Designing a small binder for NAD kinase

The target is NAD kinase, the enzyme that phosphorylates NAD to make NADP, and the sequence here may cover just one domain. Its binding site combines strand residues, loops and a little helix. No binding measurements enter this account: every structure and outcome is a prediction.

Target sequence: MPVDLHPLRMRARTVTGEMAESYGVNEVSVFRETRQAAHLAIDIDGVCRMPELVCDGVLVATPAGSTAYNLSAHGPIIPLGANLLALTPISPFRPRRWRGALLPSRTRFRIRVLDPDKRPVSAVADFTEVRDVVEVEVWEDRTVSFRLLFDPEHNLEERILKEQFIP

Starting binder, 82 residues: MKFRVELDNGAKVEVNLKDLDRMNVLVKDDSGRLLHLMNTDKPPEEVEEEARKLIERYGVPEVEIFYIFKDKTVKKRVLRKQ

Modelled complex:
């Protein structure tokens, strides 16, 4: 059965006030640029729910992307069609026990960079990087869709697969 | 210890507590916007009781409980107003 999938839209504002937009099929992430940790605040649907996250970064993952960077960051695997997004911290230091959340697919995220001059952060949507961001908005763009096709001739179950990397 | 849940499709399953990492409770309005989020590792029985209070507090017909397991898999339960 085909499942309609929607990418994430990223809108990032830089320290100079410039705006950039891009799409992320798997995830949108923000990550520290230097050896100093990122300090982030996260608003969920306009409400600040994480006032200070000290970390290497944070990502918002789609169900299709939940087995990529999200899984490597110890986020949960989301079944296709589950109408969820994963908000997953990357190497969180504070709060020590926060391991992210699952949120409705309609959720709008705003990731705000605290102290961006001292603790610069880059935003990445798939292959697009925006450096020195102060604010990143992320939401599922439901006006764009793509479809995973299931191959019935081989009776293959197309699922987000866990891969073990064995050197 | 195990507990029973009814999945979104109506199936009833047993969930082993030692495999459970945490639970994510979502309270949404009828347009799907988030009203309340609870992410907790409290015992499932306490979480269910708190979730029923959220139904009453927000006046919603249901809330969603996501059981997140140590192997990173997720199972959904819909808790409806009684």
């Amino acid at each position: 059965m085909p499942v309609d999938l929607h990418p994430l839209r990223m809108r990032a504002r830089t320290v100079t006030g410039e705006m950039a937009e891009s799409y992320g099929v798997n995830e949108v992430s923000v990550f520290r640029e230097t050896r100093q940790a990122a300090h982030l605040a996260i608003d969920i649907d306009g409400v600040c729910r994480m006032p200070e996250l000290v970390c290497d970064g944070v990502l918002v993952a789609t169900p299709a992307g939940s087995t990529a960077y999200n899984l490597s960051a110890h986020g949960p695997i989301i079944p296709l069609g589950a109408n969820l997004l994963a908000l997953t911290p990357i190497s969180p230091f504070r709060p020590r026990r926060w391991r992210g959340a699952l949120l409705p697919s309609r959720t709008r995220f705003r990731i705000r960079v605290l102290d961006p001059d001292k603790r610069p952060v880059s935003a990445v949507a798939d292959f697009t990087e925006v450096r020195d961001v102060v604010e990143v908005e992320v939401w599922e763009d439901r006006t764009v869709s793509f479809r995973l096709l299931f191959d019935p001739e081989h009776n293959l179950e197309e699922r987000i697969l866990k891969e073990q990397f064995i050197p | 210890m195990k507990f029973r849940v009814e999945l979104d499709n109506g199936a009833k399953v047993e969930v082993n507590l030692k495999d459970l990492d945490r639970m994510n409770v979502l309270v949404k309005d009828d347009s799907g916007r988030l009203l309340h989020l609870m992410n907790t590792d409290k015992p499932p029985e306490e979480v269910e009781e708190e979730a029923r209070k959220l139904i009453e507090r927000y006046g919603v017909p249901e809330v969603e409980i996501f059981y997140i397991f140590k192997d990173k898999t997720v199972k959904k339960r819909v808790l409806r107003k009684q």

Each design is made from the running best, initially the starting binder, and compared with it. Replacements are always in the binder, and the residues they contact are the target's.

Asn39, on the binder's fourth strand, grazes the target's Gly100 and Ala101. Would changing asparagine 39 to arginine outcompete the running best? No, it would plausibly lose by a wide margin. The design has no reliable bound arrangement, perhaps because a long, charged side chain fits poorly so near the target's backbone.

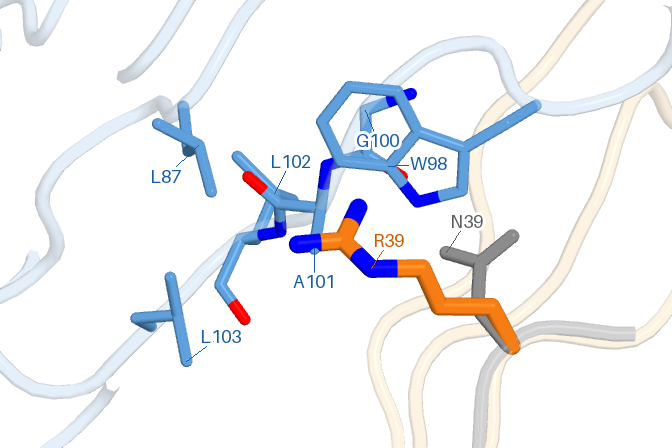
Asparagine 39 to arginine, laid onto the earlier pose near target Gly100 and Ala101, with the old side chain gray, the new one orange and target residues blue. In every panel, a dashed line is a polar contact in that particular model; the text follows the consensus of the predictions, so the two can differ.

The binder's loop residue Leu34 rests against Arg49, and its backbone hydrogen-bonds to Asp45. How does leucine 34 to asparagine fare? Far worse, by prediction. No dependable complex emerges, suggesting that a small polar group cannot supply leucine's nonpolar contact.

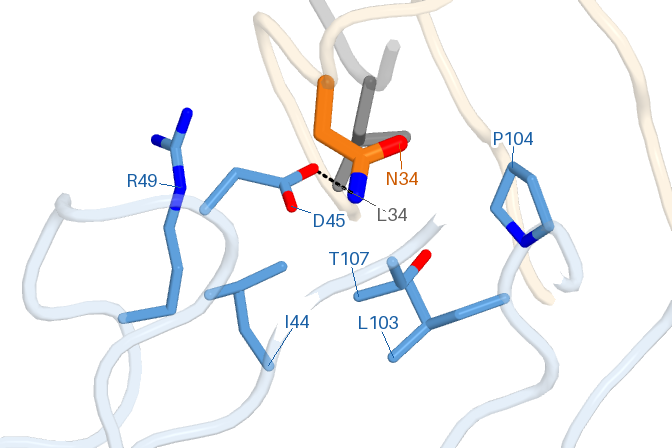
Leucine 34 to asparagine, near target Ile44, Asp45 and Arg49.

On the binder's third strand, Leu26 lies against Leu103 and Pro104. What does leucine 26 to methionine mean for binding? Predicted binding is enhanced, and this becomes the running best. Met26 keeps those partners and adds Leu84, although binder Leu34 loses its bond to Asp45. A slender, flexible chain probably reaches further across this hydrophobic patch.

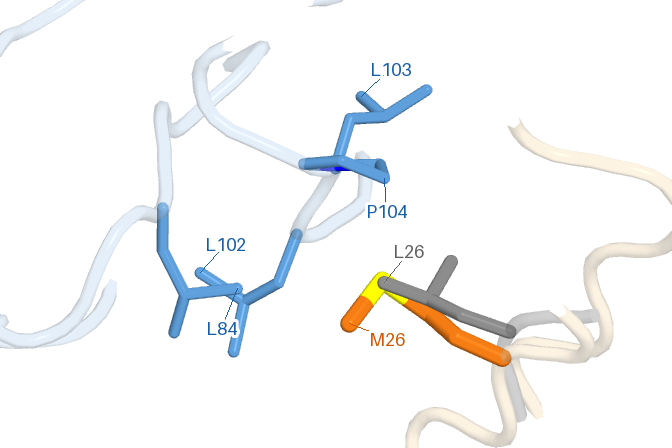
Leucine 26 to methionine, with target Leu84, Leu103 and Pro104.

Ser31, in a binder loop, hydrogen-bonds to Arg106 through its backbone. Does serine 31 to glutamate improve binding? No, it is predicted to be roughly neutral and is not kept. Glu31 only brushes Arg106, so the lost bond seems to matter little.

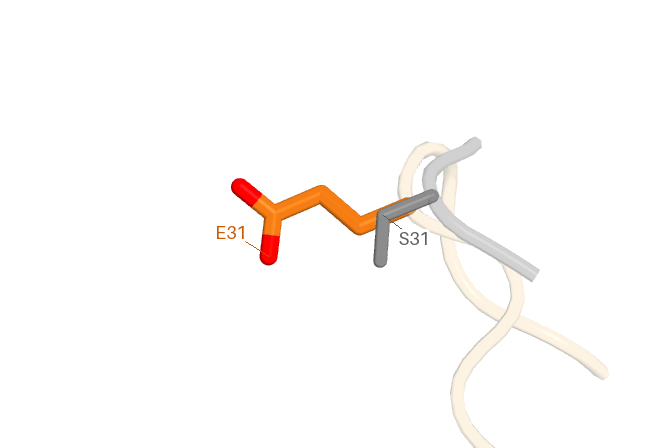
Serine 31 to glutamate, with no target residue close enough to draw.

The binder's Arg22, on the third strand, sits near the similarly charged Arg99. Were the binder to carry arginine 22 to methionine, how would it fare? Likely far worse than the running best. Its placement becomes uncertain, so removing the like charge is apparently not enough.

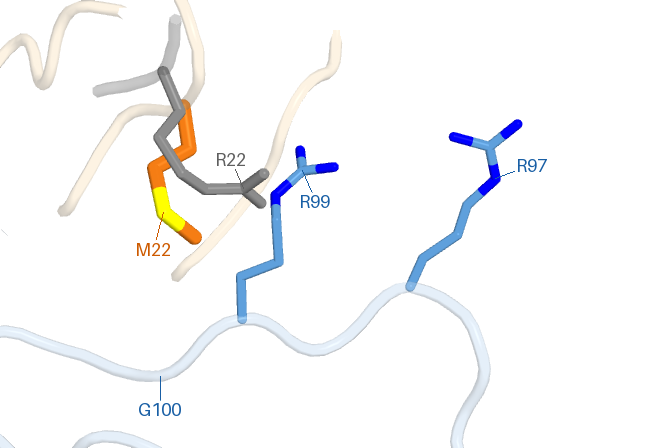
Arginine 22 to methionine, near target Arg97, Arg99 and Gly100.

Next door, the binder's Asp21 forms a salt bridge with Arg99. What is the outcome of aspartate 21 to glutamine? A reduction in predicted binding. Gln21 still touches Arg99, but a neutral amide cannot supply the charge pairing, which probably explains the loss.

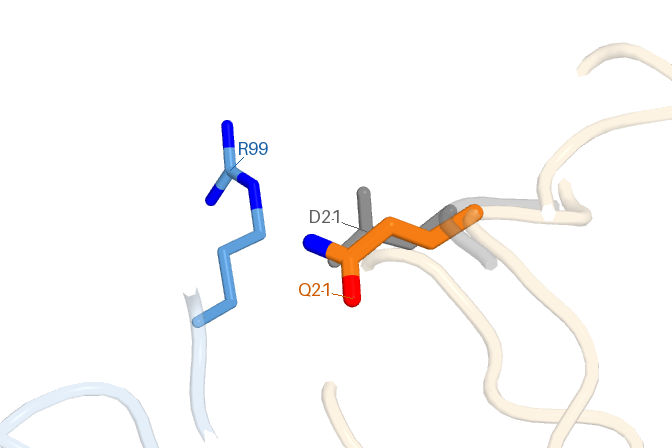
Aspartate 21 to glutamine, beside target Arg99.

The running best still has Arg22 close to the target's Arg99. Would arginine 22 to tryptophan outcompete it? Yes, plausibly, and this design takes over. Trp22 lies against Arg99, Gly100 and Ala101, while binder Leu35 gains a backbone hydrogen bond to Arg49 and binder Ile68 meets Pro76. Given methionine's result, the broad aromatic ring probably matters more than the loss of charge.

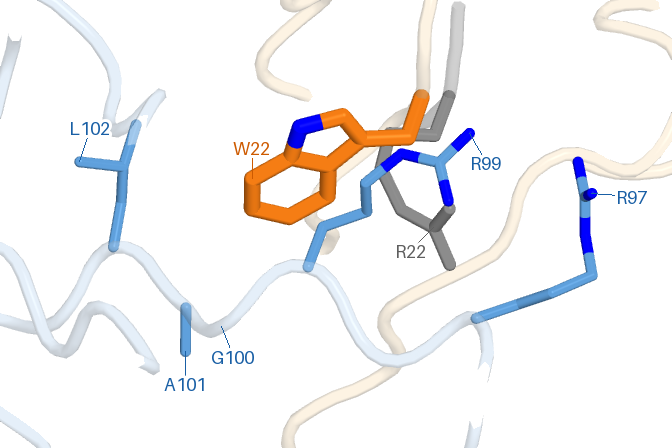
Arginine 22 to tryptophan, with target Arg99, Gly100 and Ala101.

Binder Trp22 covers Arg99 to Ala101, Asn39 skims Trp98, Gly100 and Ala101, and Val74, on the sixth strand, touches Leu102. How do tryptophan 22 to lysine, asparagine 39 to glutamate and valine 74 to leucine fare together? Far worse in the prediction, with no trustworthy docking. Trading the ring for a positive charge near Arg99 may hurt, but the replacements cannot be judged separately.

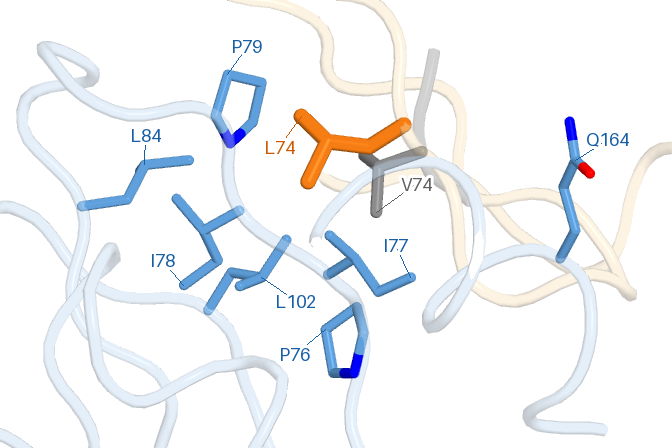
Valine 74 to leucine, near target Pro79, Leu84 and Leu102.

Binder Leu34 now only skims Ile44, Asp45, Arg49, Leu103 and Pro104. What is the consequence of leucine 34 to phenylalanine? Sharply reduced predicted binding. Phe34 presses against all of these except Asp45, and binder Asp41 gains a salt bridge with Arg99. The added contacts do not explain the loss, though with the asparagine result they suggest that leucine's particular shape matters.

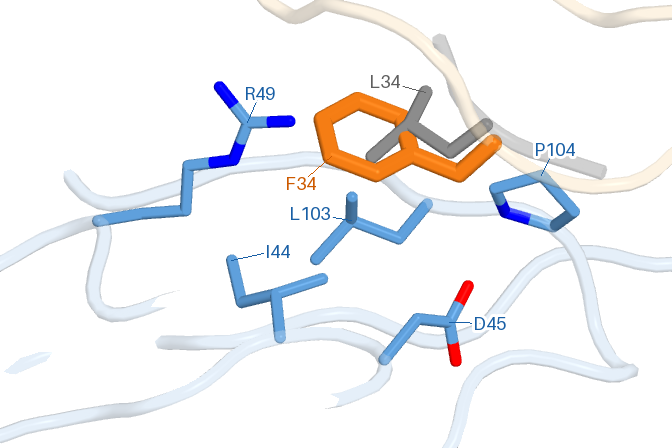
Leucine 34 to phenylalanine, with target Ile44, Arg49, Leu103 and Pro104.

The binder's loop residue Asn9 has no steady partner, Leu34 makes its light contacts, and Leu35's backbone bonds to Arg49. Do asparagine 9 to leucine, leucine 34 to isoleucine and leucine 35 to glutamate improve binding? No, they are predicted to make it worse. Leu9 stays uninvolved, Ile34 meets Leu103 and Pro104, and binder Asp41 again pairs with Arg99. Glu35 merely grazes Arg49, so the lost backbone bond is one possible cause.

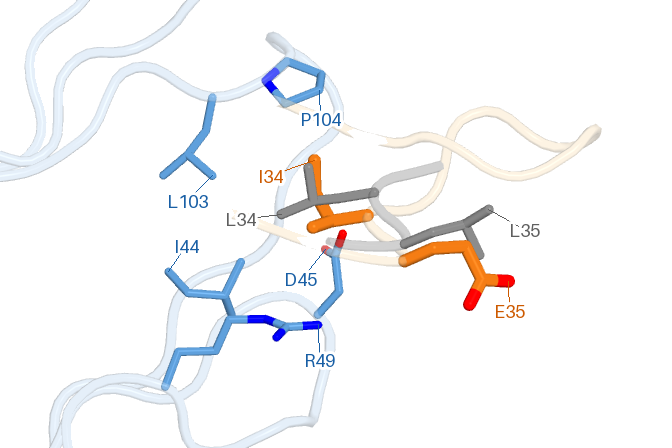
Leucine 34 to isoleucine and leucine 35 to glutamate, near target Arg49, Leu103 and Pro104.

Binder Asp21 pairs with Arg99, Phe66 on the fifth strand contacts Leu84 and Leu102, and Val74 touches Leu102. How would aspartate 21 to threonine, phenylalanine 66 to aspartate and valine 74 to isoleucine fare? Likely far worse, and no convincing complex forms. Losing the salt bridge and putting a charge against leucines could both contribute.

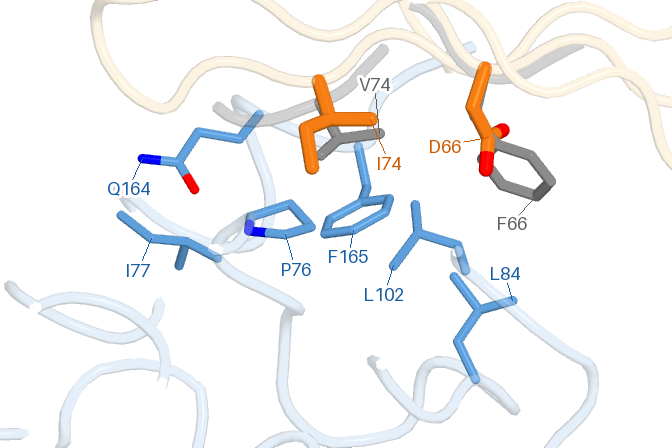
Valine 74 to isoleucine and phenylalanine 66 to aspartate, laid onto the earlier pose near target Leu84 and Leu102.

His36, on the binder's fourth strand, lightly touches Arg49. What comes of histidine 36 to phenylalanine? A reduction in modelled binding. Phe36 finds no steady partner, and its neighbour Leu35 loses the backbone bond to Arg49, which may be the real cost.

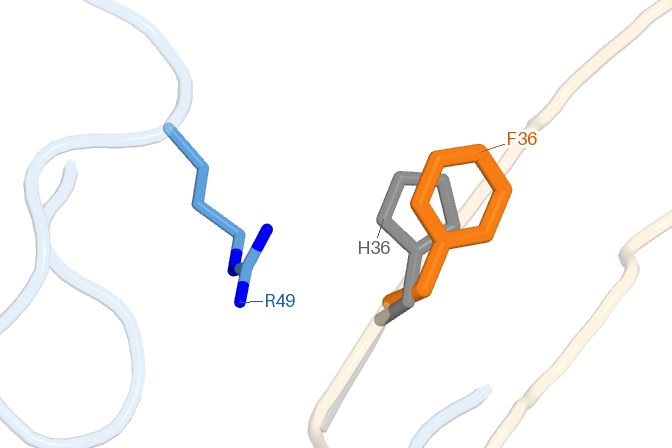
Histidine 36 to phenylalanine, near target Arg49.

Asp8 sits in a binder loop without steady target contact. Would aspartate 8 to glutamine outcompete the running best? Plausibly not; they look evenly matched, and the running best stays. Gln8 is equally uninvolved, and an Asp41 salt bridge to the target's Arg99 appears without evident benefit.

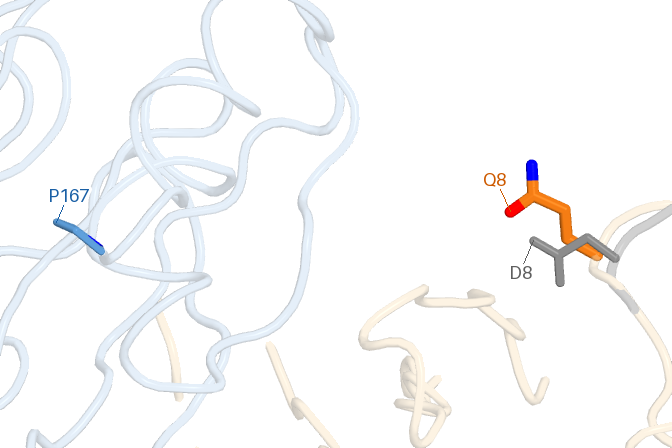
Aspartate 8 to glutamine, with target Pro167.

Binder Leu34 and His36 both brush Arg49, while Leu37, on the fourth strand, rests against Leu103. How do leucine 34 to proline, histidine 36 to asparagine and leucine 37 to phenylalanine fare? Far worse, as computed. Pro34 meets Asp45 and Pro104, Asn36 still grazes Arg49, and Phe37 contacts Arg49, Ala101 and Leu103. Binder Asn39 also bonds to Gly100's backbone. These contacts leave the loss unexplained, though proline may distort the loop.

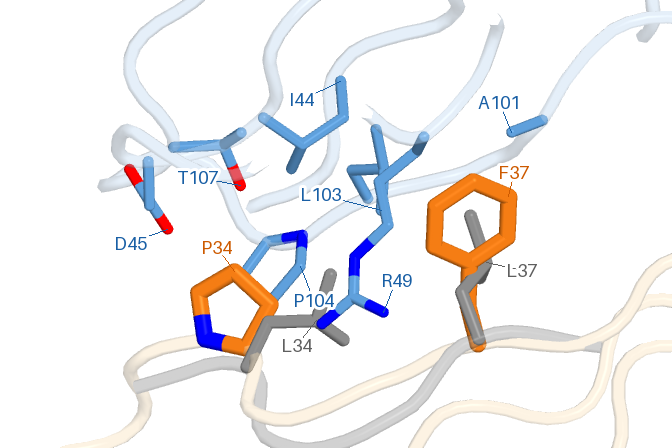
Leucine 37 to phenylalanine and leucine 34 to proline, near target Asp45, Arg49 and Leu103.

Binder Met26 lies against Leu103 and Pro104, while Thr73 and Lys75, on the sixth strand, lack steady partners. What follows from methionine 26 to tryptophan, threonine 73 to tyrosine and lysine 75 to serine? Greatly reduced predicted binding. Trp26 adds Leu84 and Leu102, hydrogen-bonding to the latter's backbone, Tyr73 reaches Ile77 and Arg159, and Ser75 stays free. Other contacts appear too, but the binder shifts, suggesting that the larger rings may not fit the earlier arrangement.

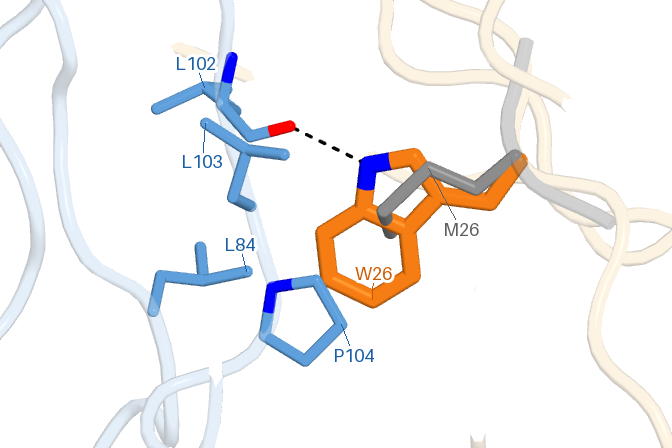
Methionine 26 to tryptophan, with target Leu84, Leu102, Leu103 and Pro104.

Binder Asn24, on the third strand, touches Leu102 and bonds to its backbone. Phe66 and Val74 also meet Leu102, and Phe66 contacts Leu84. Do asparagine 24 to glutamine, phenylalanine 66 to tyrosine and valine 74 to isoleucine improve binding? Yes, by prediction, and all are carried forward. The new residues keep those contacts, Ile74 adds Pro79, and binder Asn39 bonds to Gly100's backbone. Binder Trp22 lets go of Gly100 and Ala101, and Ile68 of Pro76. Slightly larger side chains of similar chemistry may fit more snugly, but none can be credited alone.

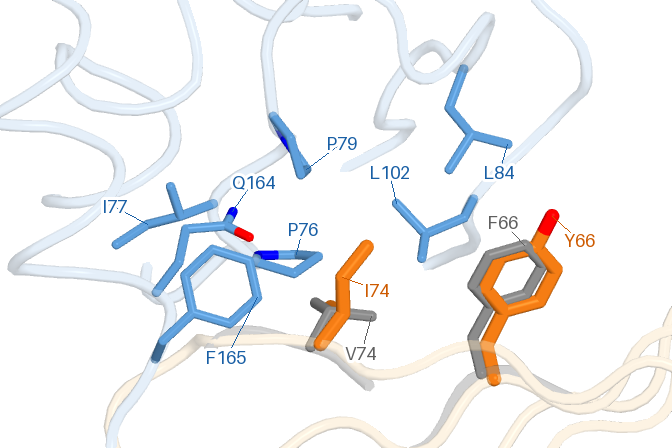
Valine 74 to isoleucine and phenylalanine 66 to tyrosine, with target Pro79, Leu84 and Leu102.

Binder His36 grazes Arg49, and Leu37 skims Ala101 to Leu103. Lys72, on the sixth strand, lies against Leu71, His74 and Ile77, sharing a backbone hydrogen bond with Ile77. How would histidine 36 to aspartate, leucine 37 to proline and lysine 72 to glycine fare? Likely worse. Asp36 loses touch, Pro37 meets Arg49, binder Met26 gains Leu102, and Gly72 retains only the backbone bond. Both the missing lysine chain and a proline within a strand could be costly.

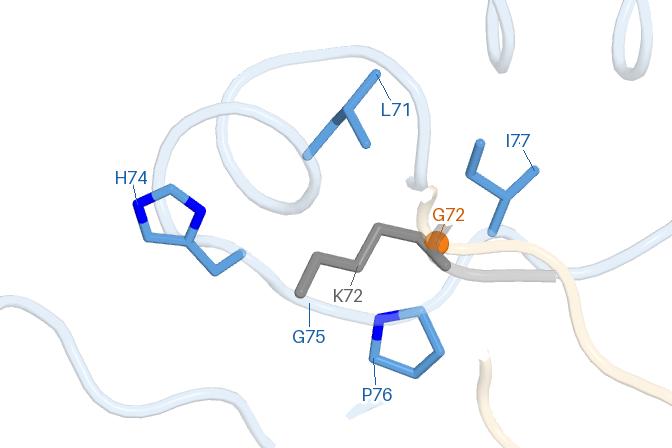
Lysine 72 to glycine, with target Leu71, His74 and Ile77.

The binder's loop residue Arg33 brushes Asp45. What is the outcome of arginine 33 to lysine? No meaningful predicted shift, so it is not kept. Lys33 has no steady partner, suggesting that the original contact contributes little.

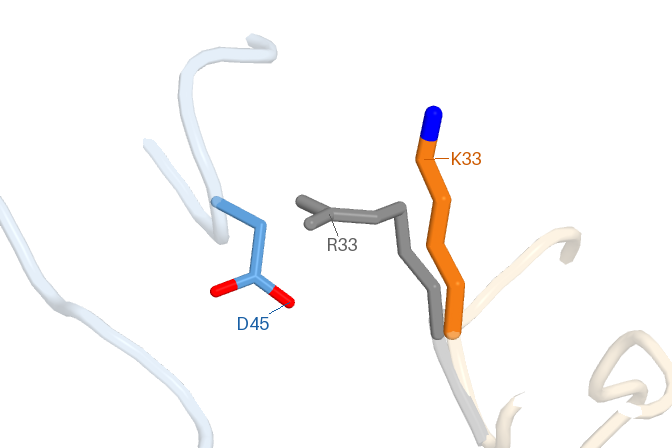
Arginine 33 to lysine, near target Asp45.

The best design overall carries Trp22, Gln24, Met26, Tyr66 and Ile74. It is predicted to bind far better than the starting binder, with a confidently modelled interface.

Final binder: MKFRVELDNGAKVEVNLKDLDWMQVMVKDDSGRLLHLMNTDKPPEEVEEEARKLIERYGVPEVEIYYIFKDKTIKKRVLRKQ

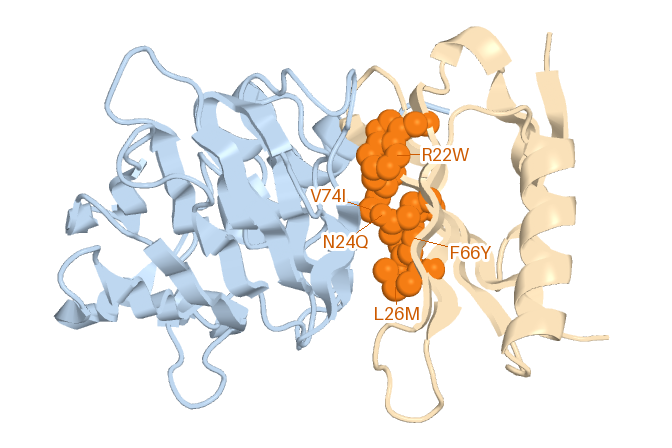
The whole final complex, with the target pale blue, the binder pale orange and side chains that differ from the start as orange spheres.

What does this target want from a binder? The predictions favor nonpolar cover for its Leu84, Leu102, Leu103, Pro104 and Pro79: flexible methionine at binder position 26 and, supported only as a group, tyrosine at 66, isoleucine at 74 and glutamine at 24, which bonds to Leu102's backbone. The target's Arg99 is best met by a negative charge at binder position 21 and a broad aromatic ring at 22. The favored design also keeps hydrogen bonds from binder Leu35 to Arg49, Asn39 to Gly100 and Lys72 to Ile77, with the lysine chain lying along the target's Leu71 and His74.

The predictions argue against neutralizing binder Asp21, putting methionine at 22, arginine at 39 or phenylalanine at 36, and replacing Leu34, even where its contacts look slight. The replacements tried at binder loop positions 8, 31 and 33 make little difference, and extra contacts alone are no sign of better predicted binding.